Nanobody design against a Planococcaceae DUF309 protein

The target is a DUF309 domain-containing protein from Planococcaceae, possibly one domain of a longer chain. The binder is a 117-residue nanobody, numbered sequentially and not by an antibody scheme.

Target sequence: MHPLQHPLFIQYIVNFNLEKDFFECHEVGEDYWKLVAPKDKMHPLTGWIQLAVGMYHWRRSNYPGALRSFIRAKVKLSEGGVWVEGFDHEKLIGILTYSIKAVTQRQPFVVQEVPVVSDELLKAVEMYCSDNPLPPQDPYFLMHKHRLRDRSAIISLREQKKRRNL

Starting nanobody: QVQLQESGGGLVEAGGSLRLSCLGSGLDNILFITGWFRQAPGKEREFVASILRFIGYTNYADSVKGRFTISRDNAKNTVYLQMSSLKPEDTAVYYCAGRRINGPRVWGQGTQVTVSS

This is the structural model for those sequences.
Amino acid sequence: MHPLQHPLFIQYIVNFNLEKDFFECHEVGEDYWKLVAPKDKMHPLTGWIQLAVGMYHWRRSNYPGALRSFIRAKVKLSEGGVWVEGFDHEKLIGILTYSIKAVTQRQPFVVQEVPVVSDELLKAVEMYCSDNPLPPQDPYFLMHKHRLRDRSAIISLREQKKRRNL
Amino acid sequence: QVQLQESGGGLVEAGGSLRLSCLGSGLDNILFITGWFRQAPGKEREFVASILRFIGYTNYADSVKGRFTISRDNAKNTVYLQMSSLKPEDTAVYYCAGRRINGPRVWGQGTQVTVSS
Repeated sequence: MHPLQHPLFIQYIVNFNLEKDFFECHEVGEDYWKLVAPKDKMHPLTGWIQLAVGMYHWRRSNYPGALRSFIRAKVKLSEGGVWVEGFDHEKLIGILTYSIKAVTQRQPFVVQEVPVVSDELLKAVEMYCSDNPLPPQDPYFLMHKHRLRDRSAIISLREQKKRRNL
Repeated sequence: QVQLQESGGGLVEAGGSLRLSCLGSGLDNILFITGWFRQAPGKEREFVASILRFIGYTNYADSVKGRFTISRDNAKNTVYLQMSSLKPEDTAVYYCAGRRINGPRVWGQGTQVTVSS
């Protein structure tokens, strides 16, 4: 099975592109990294994790944290290969290049999607969604739910880090 | 860049049928999930039905199960909502909405459905 079709990475795509839940992207990305290459801090999966962490920090106006994460992600994802297969690699690096420039200039957060181009990845995302139904919700509720989850995720992340002495 | 256009709304007597269409247009117009919502005067917009692009899994609000059927023609980039056994309570503006895997959510302008007693 192609490594980016693993259920944990499919959850990463769902949370990044559909839910905009970058905290969950970090969680499932770390879980997958620990299965595949624990302690390999240069593994391309850590690049995917750092992309999500960068978006998380940027949305909260933590420009230095966002910048560090995006720079590290760009280094790890730039070589291409199997760990970016199924994505438009030029657009993926373009997102990182744009985001680095934007956070250096302290621009407001702009949400983006990782550029999926593989029908196999799209079908795997659909299978995940059919097994874990996420019914479409009213746009007003989705807007407020998204903002509420972002605030709650930041509070919970800080509390979890304090508890784990992170 | 992506636009959704609803059609097929109108006035119909209770017990009647209508078929709504949602035509997608625009560059990179690949809707991952397409759905219908409706909003009656003075009420919140509510979910009606949705369909996934590849595997065709459908989901329905309880209030329309058994009466409404959602379907998709991928070659025409069109999603349909077949409404049967219509009731005055189904009177609303019906909106088509889409989720894209590589882009923001999109909404149509809405089409009026009026069901008379």

The site covers the target's helical stretch from Asp119 to Asp131, nearby Asn17 and Leu18, and loops around Val116 and Phe141. At the start, the nanobody's CDR1 and CDR2 meet the helix around Glu126, while CDR3 reaches Asn17, Leu18 and Val116. All structures and binding effects here are predictions from modelled interfaces, not measurements. Each design is built on and compared with the best so far, called the incumbent.

R53E, in CDR2, ranks lower than the starting design. Arg53 makes a backbone hydrogen bond to the target's Glu126, whereas the glutamate version has no reliably predicted binding arrangement. An added negative charge near this acidic helix is a plausible cause.

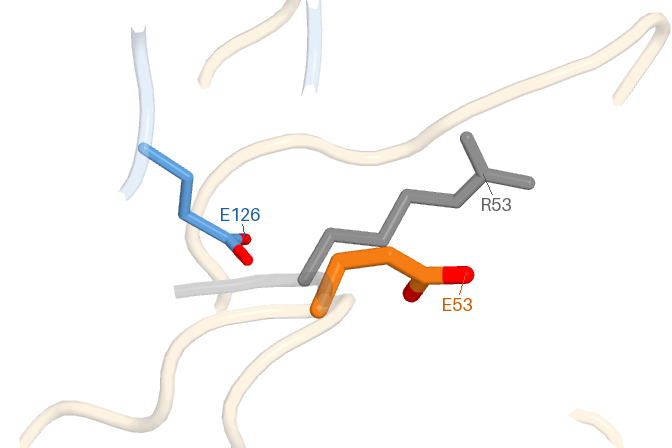
R53E beside target Glu126, with the old side chain in gray, the new one in orange and target residues in blue. Here and below, any dashes link polar atoms that lie close in one sampled model; the description keeps to bonds found in a majority of the models.

L52F+R105N ranks higher and becomes the incumbent. In CDR2, Leu52 touches only the target's Glu126, while the broader phenylalanine ring also covers Cys129 and Ser130. In CDR3, Arg105 grazes target Gln137 and Asn105 has no lasting contact. The nanobody shifts, and its Ile101 leaves target Val116. The ring's extra coverage may explain the gain, but the two swaps are not separated.

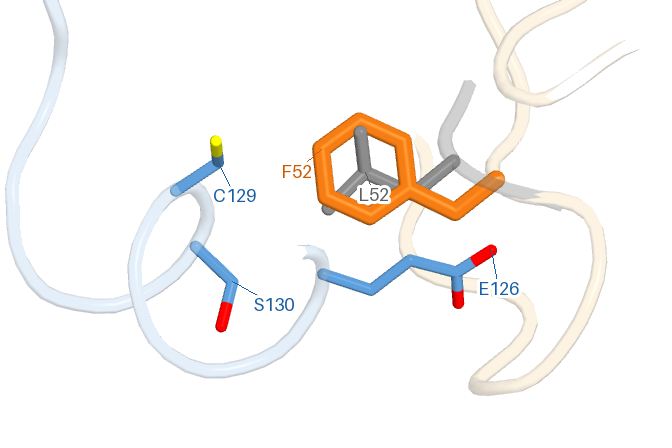
L52F with target Glu126, Cys129 and Ser130.

F32L, in CDR1, ranks about level with the incumbent and is not kept. The smaller leucine still lies against the target's Val125 and Glu126 but loses Leu18 as the nanobody repositions. The aromatic ring seems dispensable.

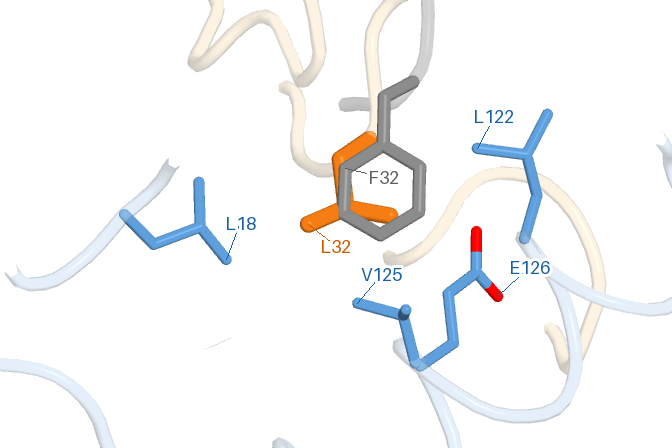
F32L with target Leu18, Leu122, Val125 and Glu126.

With F54R in CDR2, the design ranks higher and takes over. Arginine preserves phenylalanine's packing on the target's Leu122, Lys123 and Glu126 and its backbone hydrogen bond to Glu126, and adds salt bridges to Asp119 and Glu126. A long chain with a positive tip appears well suited to a greasy patch between two acids. As the nanobody settles, Arg99 gains target Phe141 and Asn102 bonds to target Asn17, although Arg53 loses its backbone bond.

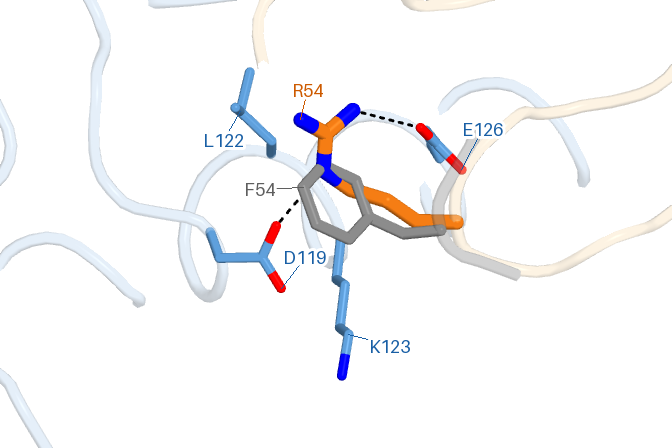
F54R with target Asp119, Leu122, Lys123 and Glu126.

F32L, now made alongside Arg54, ranks higher and is carried forward. Leucine gives up the ring's contact with target Cys129 but this time holds Leu18 as well as Val125 and Glu126. CDR3 loses some contacts with target Asn17, Pro115 and Val116, so the contacts do not readily explain the gain. The value of a swap can evidently depend on the rest of the design.

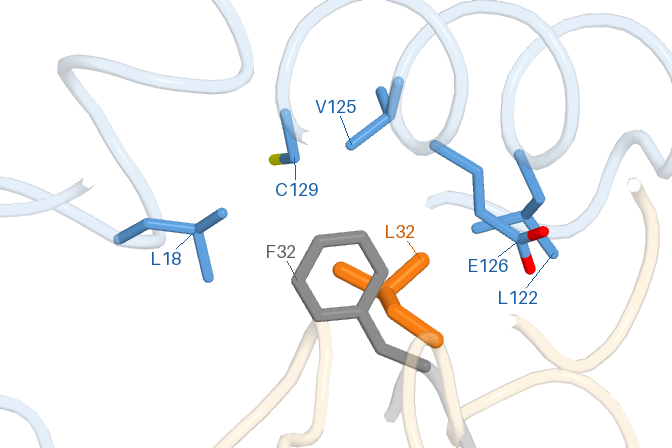
F32L with target Leu18, Leu122, Val125, Glu126 and Cys129.

The CDR1 swap L31R ranks lower. Both side chains only brush the target's Glu126, and arginine forms no salt bridge. Nanobody Ile101 regains packing on target Asn17, leaving the drop without a clear cause.

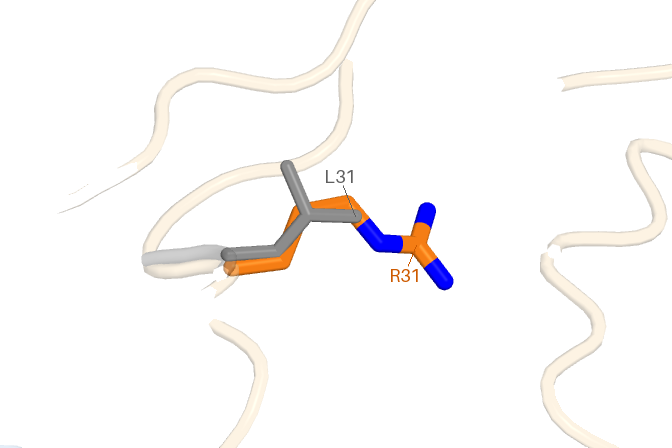
L31R, with no target residue near enough to be drawn.

I33R, also in CDR1, leaves the ranking essentially unchanged. Ile33 has no persistent partner, while arginine reaches the target's Phe141, and Asn102 recovers a hydrogen bond to the backbone of target Val116. These additions bring no clear predicted benefit, and the incumbent stays.

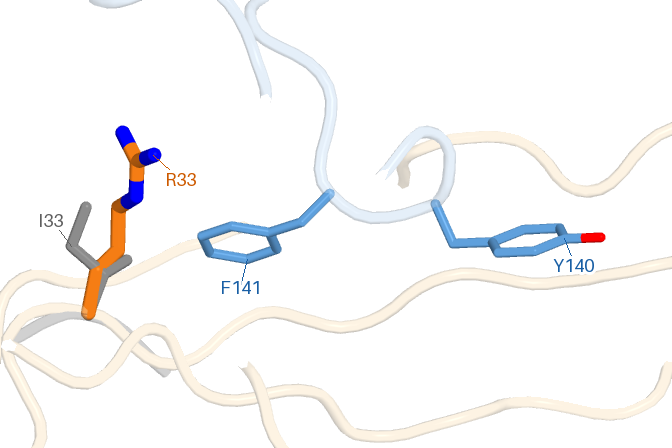
I33R with target Tyr140 and Phe141.

F52T ranks far lower. The short threonine retains the target's Glu126 but loses Cys129 and Ser130, and nanobody Tyr57 comes off target Met127. A new hydrogen bond from Asn105 to the backbone of target Gln137 does not compensate. Position 52 seems to need enough bulk to cover this end of the helix.

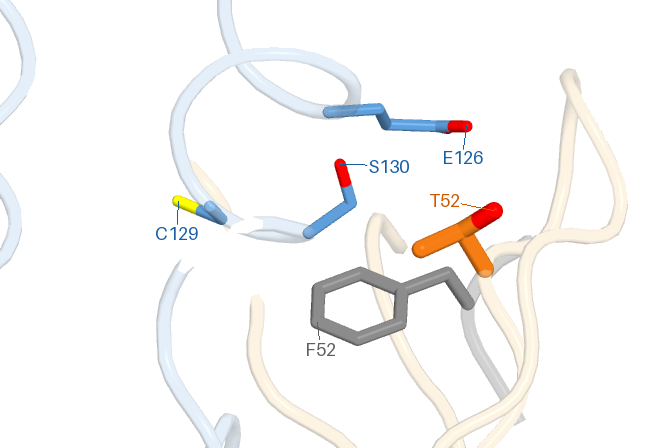
F52T with target Glu126, Cys129 and Ser130.

The pair Y57R+N102S ranks higher, making a new incumbent. In CDR2, Tyr57 rests on the target's Met127 and Ser130, whereas arginine hydrogen-bonds to Ser130 and forms a salt bridge with Asp131. In CDR3, Asn102's bond to target Asn17 gives way to serine packing on Glu113. The nanobody also moves, and either swap or both could be responsible.

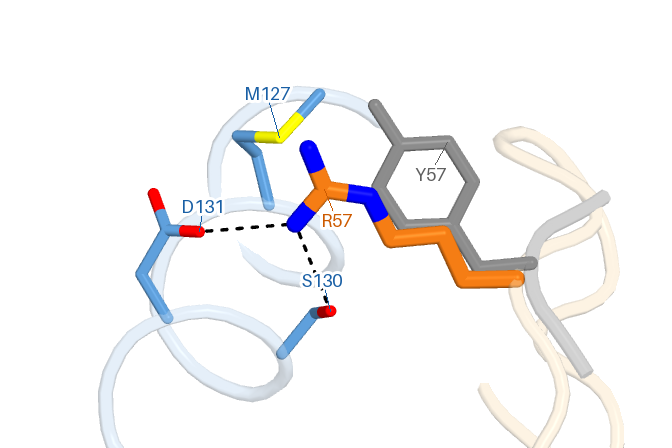
Y57R with target Met127, Ser130 and Asp131.

R57H ranks on a par with the incumbent, so arginine remains. Histidine keeps the hydrogen bond to target Ser130 and trades the Asp131 salt bridge for packing on Met127. That salt bridge therefore looks replaceable.

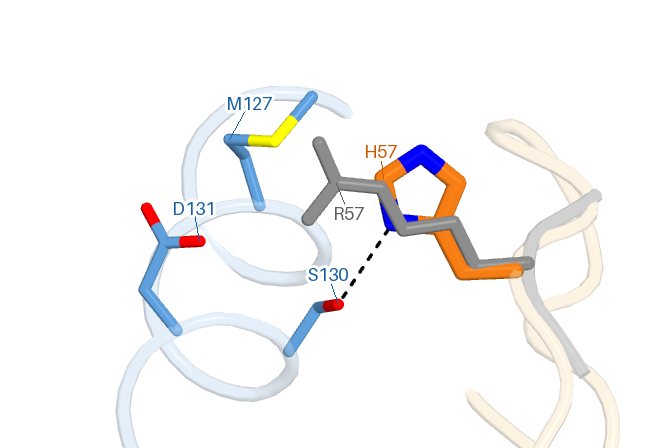
R57H with target Met127, Ser130 and Asp131.

For F52Y+I101G, the ranking is much lower. Tyrosine covers the same three target residues as Phe52. In CDR3, Ile101 packs on the target's Val116 and Leu122 and makes a backbone hydrogen bond to Asn17, while glycine merely skims Asn17, Leu18 and Glu113. Losing the isoleucine is the likelier cause, though the tyrosine hydroxyl may also carry a cost.

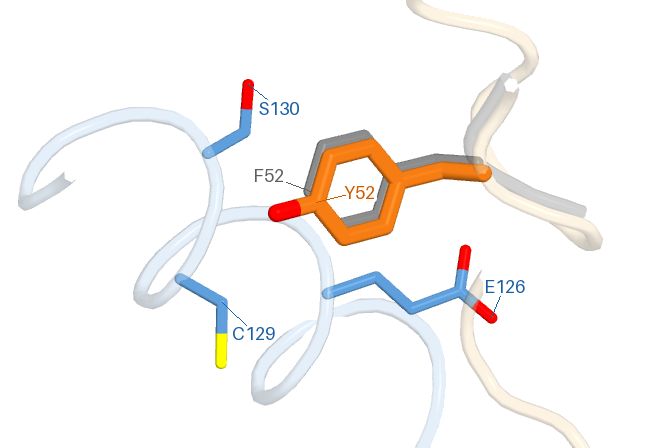
F52Y with target Glu126, Cys129 and Ser130.

I101N ranks far lower. Asparagine maintains the backbone bond to target Asn17 and the contact with Leu122, but loses Val116, and the nanobody shifts. This single swap suggests that the backbone bond is not enough: a polar amide is a poor substitute for a branched hydrocarbon between these nonpolar residues.

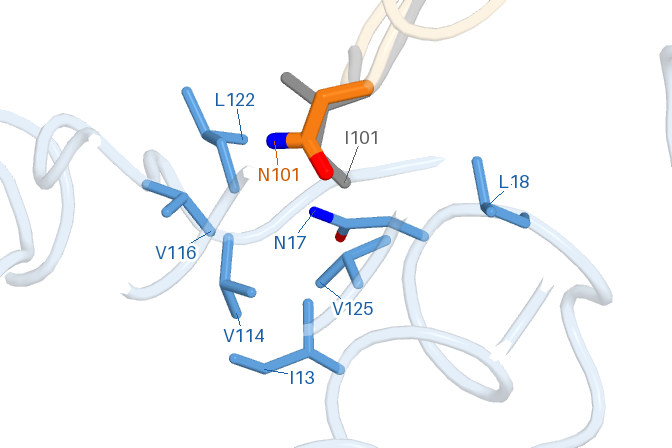
I101N with target Ile13, Asn17, Leu18, Val114, Val116, Leu122 and Val125.

I55Q, in CDR2, also ranks much lower. Glutamine keeps the backbone bond and packing with target Glu126 but loses isoleucine's contact with Met127. The nanobody moves, and Arg57 loses both Ser130 and Asp131, despite new contacts elsewhere with target Pro136 and Val125. Nonpolar packing on the methionine may help hold CDR2 in place.

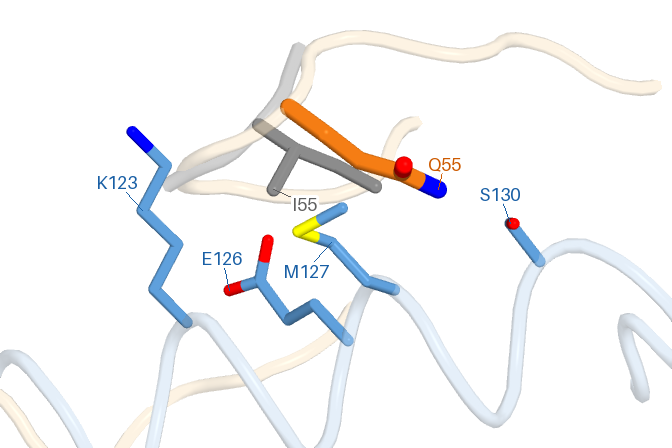
I55Q with target Lys123, Glu126, Met127 and Ser130.

N29K+G35D, both in CDR1, makes little difference to the ranking and is not adopted. Lys29, like Asn29, hardly reaches target Leu122, and Asp35 just meets Pro136 where glycine has no regular contact. In the shifted complex, nanobody Phe47 gains Pro136, while Arg99 loses target Leu18 and Gly103 loses its backbone bond to Glu113. The gains and losses may offset each other.

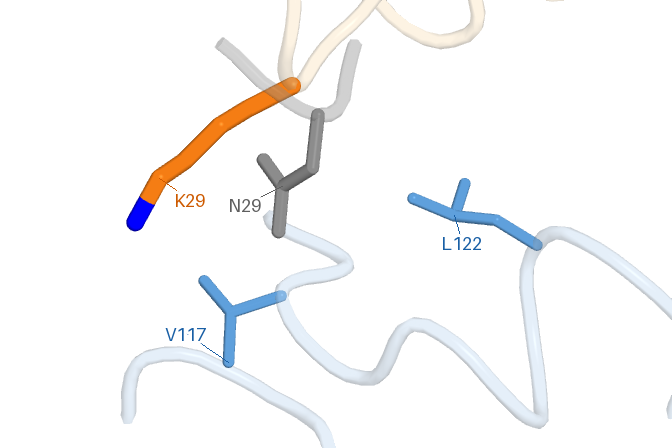
N29K with target Val117 and Leu122.

R54Y ranks far lower than the incumbent. Tyrosine packs along the same stretch of target helix and hydrogen-bonds to Asp119, but cannot form either salt bridge. The nanobody repositions, gaining target Tyr140 through Phe37 and restoring Arg53's backbone bond, while Leu32 and Arg99 both leave target Leu18. As with phenylalanine, a neutral ring seems a poorer match for the two acids.

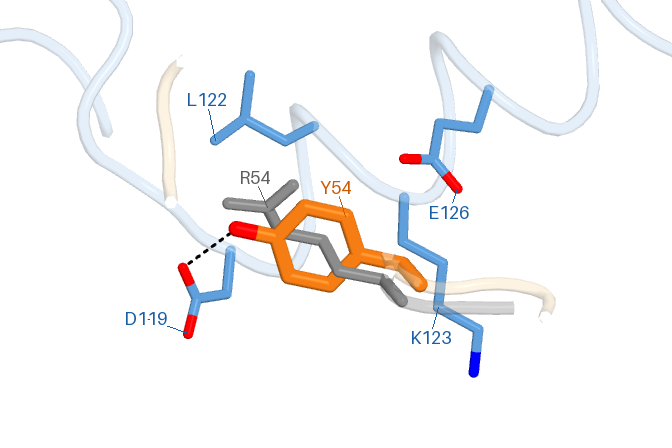
R54Y with target Asp119, Leu122, Lys123 and Glu126.

R54K ranks lower. Lysine keeps the packing, the backbone bond and the salt bridge to target Asp119, but not the salt bridge to Glu126. The nanobody shifts, and Arg99 loses its bond to the backbone of target Leu18. Charge alone appears insufficient, probably because arginine's broad guanidinium group can span both acids more readily than a single amine.

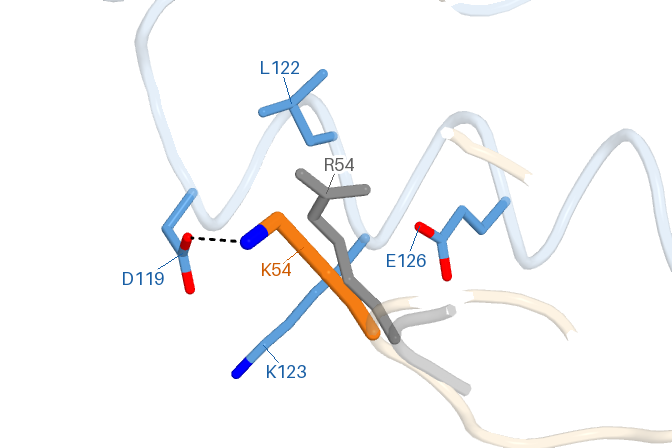
R54K with target Asp119, Leu122, Lys123 and Glu126.

The best design overall carries F32L+L52F+F54R+Y57R+N102S+R105N. It ranks far higher than the start, and its interface is predicted with confidence.

Final nanobody: QVQLQESGGGLVEAGGSLRLSCLGSGLDNILLITGWFRQAPGKEREFVASIFRRIGRTNYADSVKGRFTISRDNAKNTVYLQMSSLKPEDTAVYYCAGRRISGPNVWGQGTQVTVSS

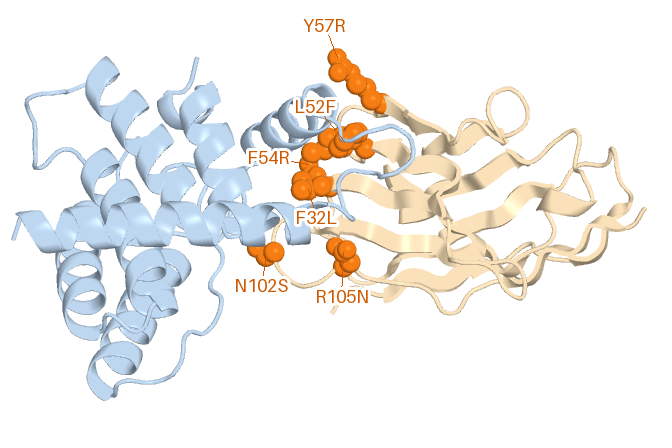
The whole final complex, with the target in pale blue, the nanobody in pale orange and side chains that differ from the start as orange spheres.

The predictions favor a binder that grips the target helix around Glu126 with CDR2 and anchors CDR3 beside it. That means arginine at nanobody position 54 to bridge the target's Asp119 and Glu126, a large side chain such as phenylalanine at 52 over Cys129 and Ser130, and nonpolar isoleucines at 55 against Met127 and at 101 between Val116 and Leu122. With Arg54 present, leucine is preferred to phenylalanine at 32. Position 57 accepts arginine or histidine, both of which bond to target Ser130. Arg99 supports the interface at target Leu18 and Phe141, though it is never varied.

The predictions disfavor glutamate at 53, threonine at 52, polar replacements at 55 or 101, and rings or lysine at 54. Positive charge seems useful where it actually pairs with the target's acids, while arginine at the margins brings no gain at 33 and a loss at 31.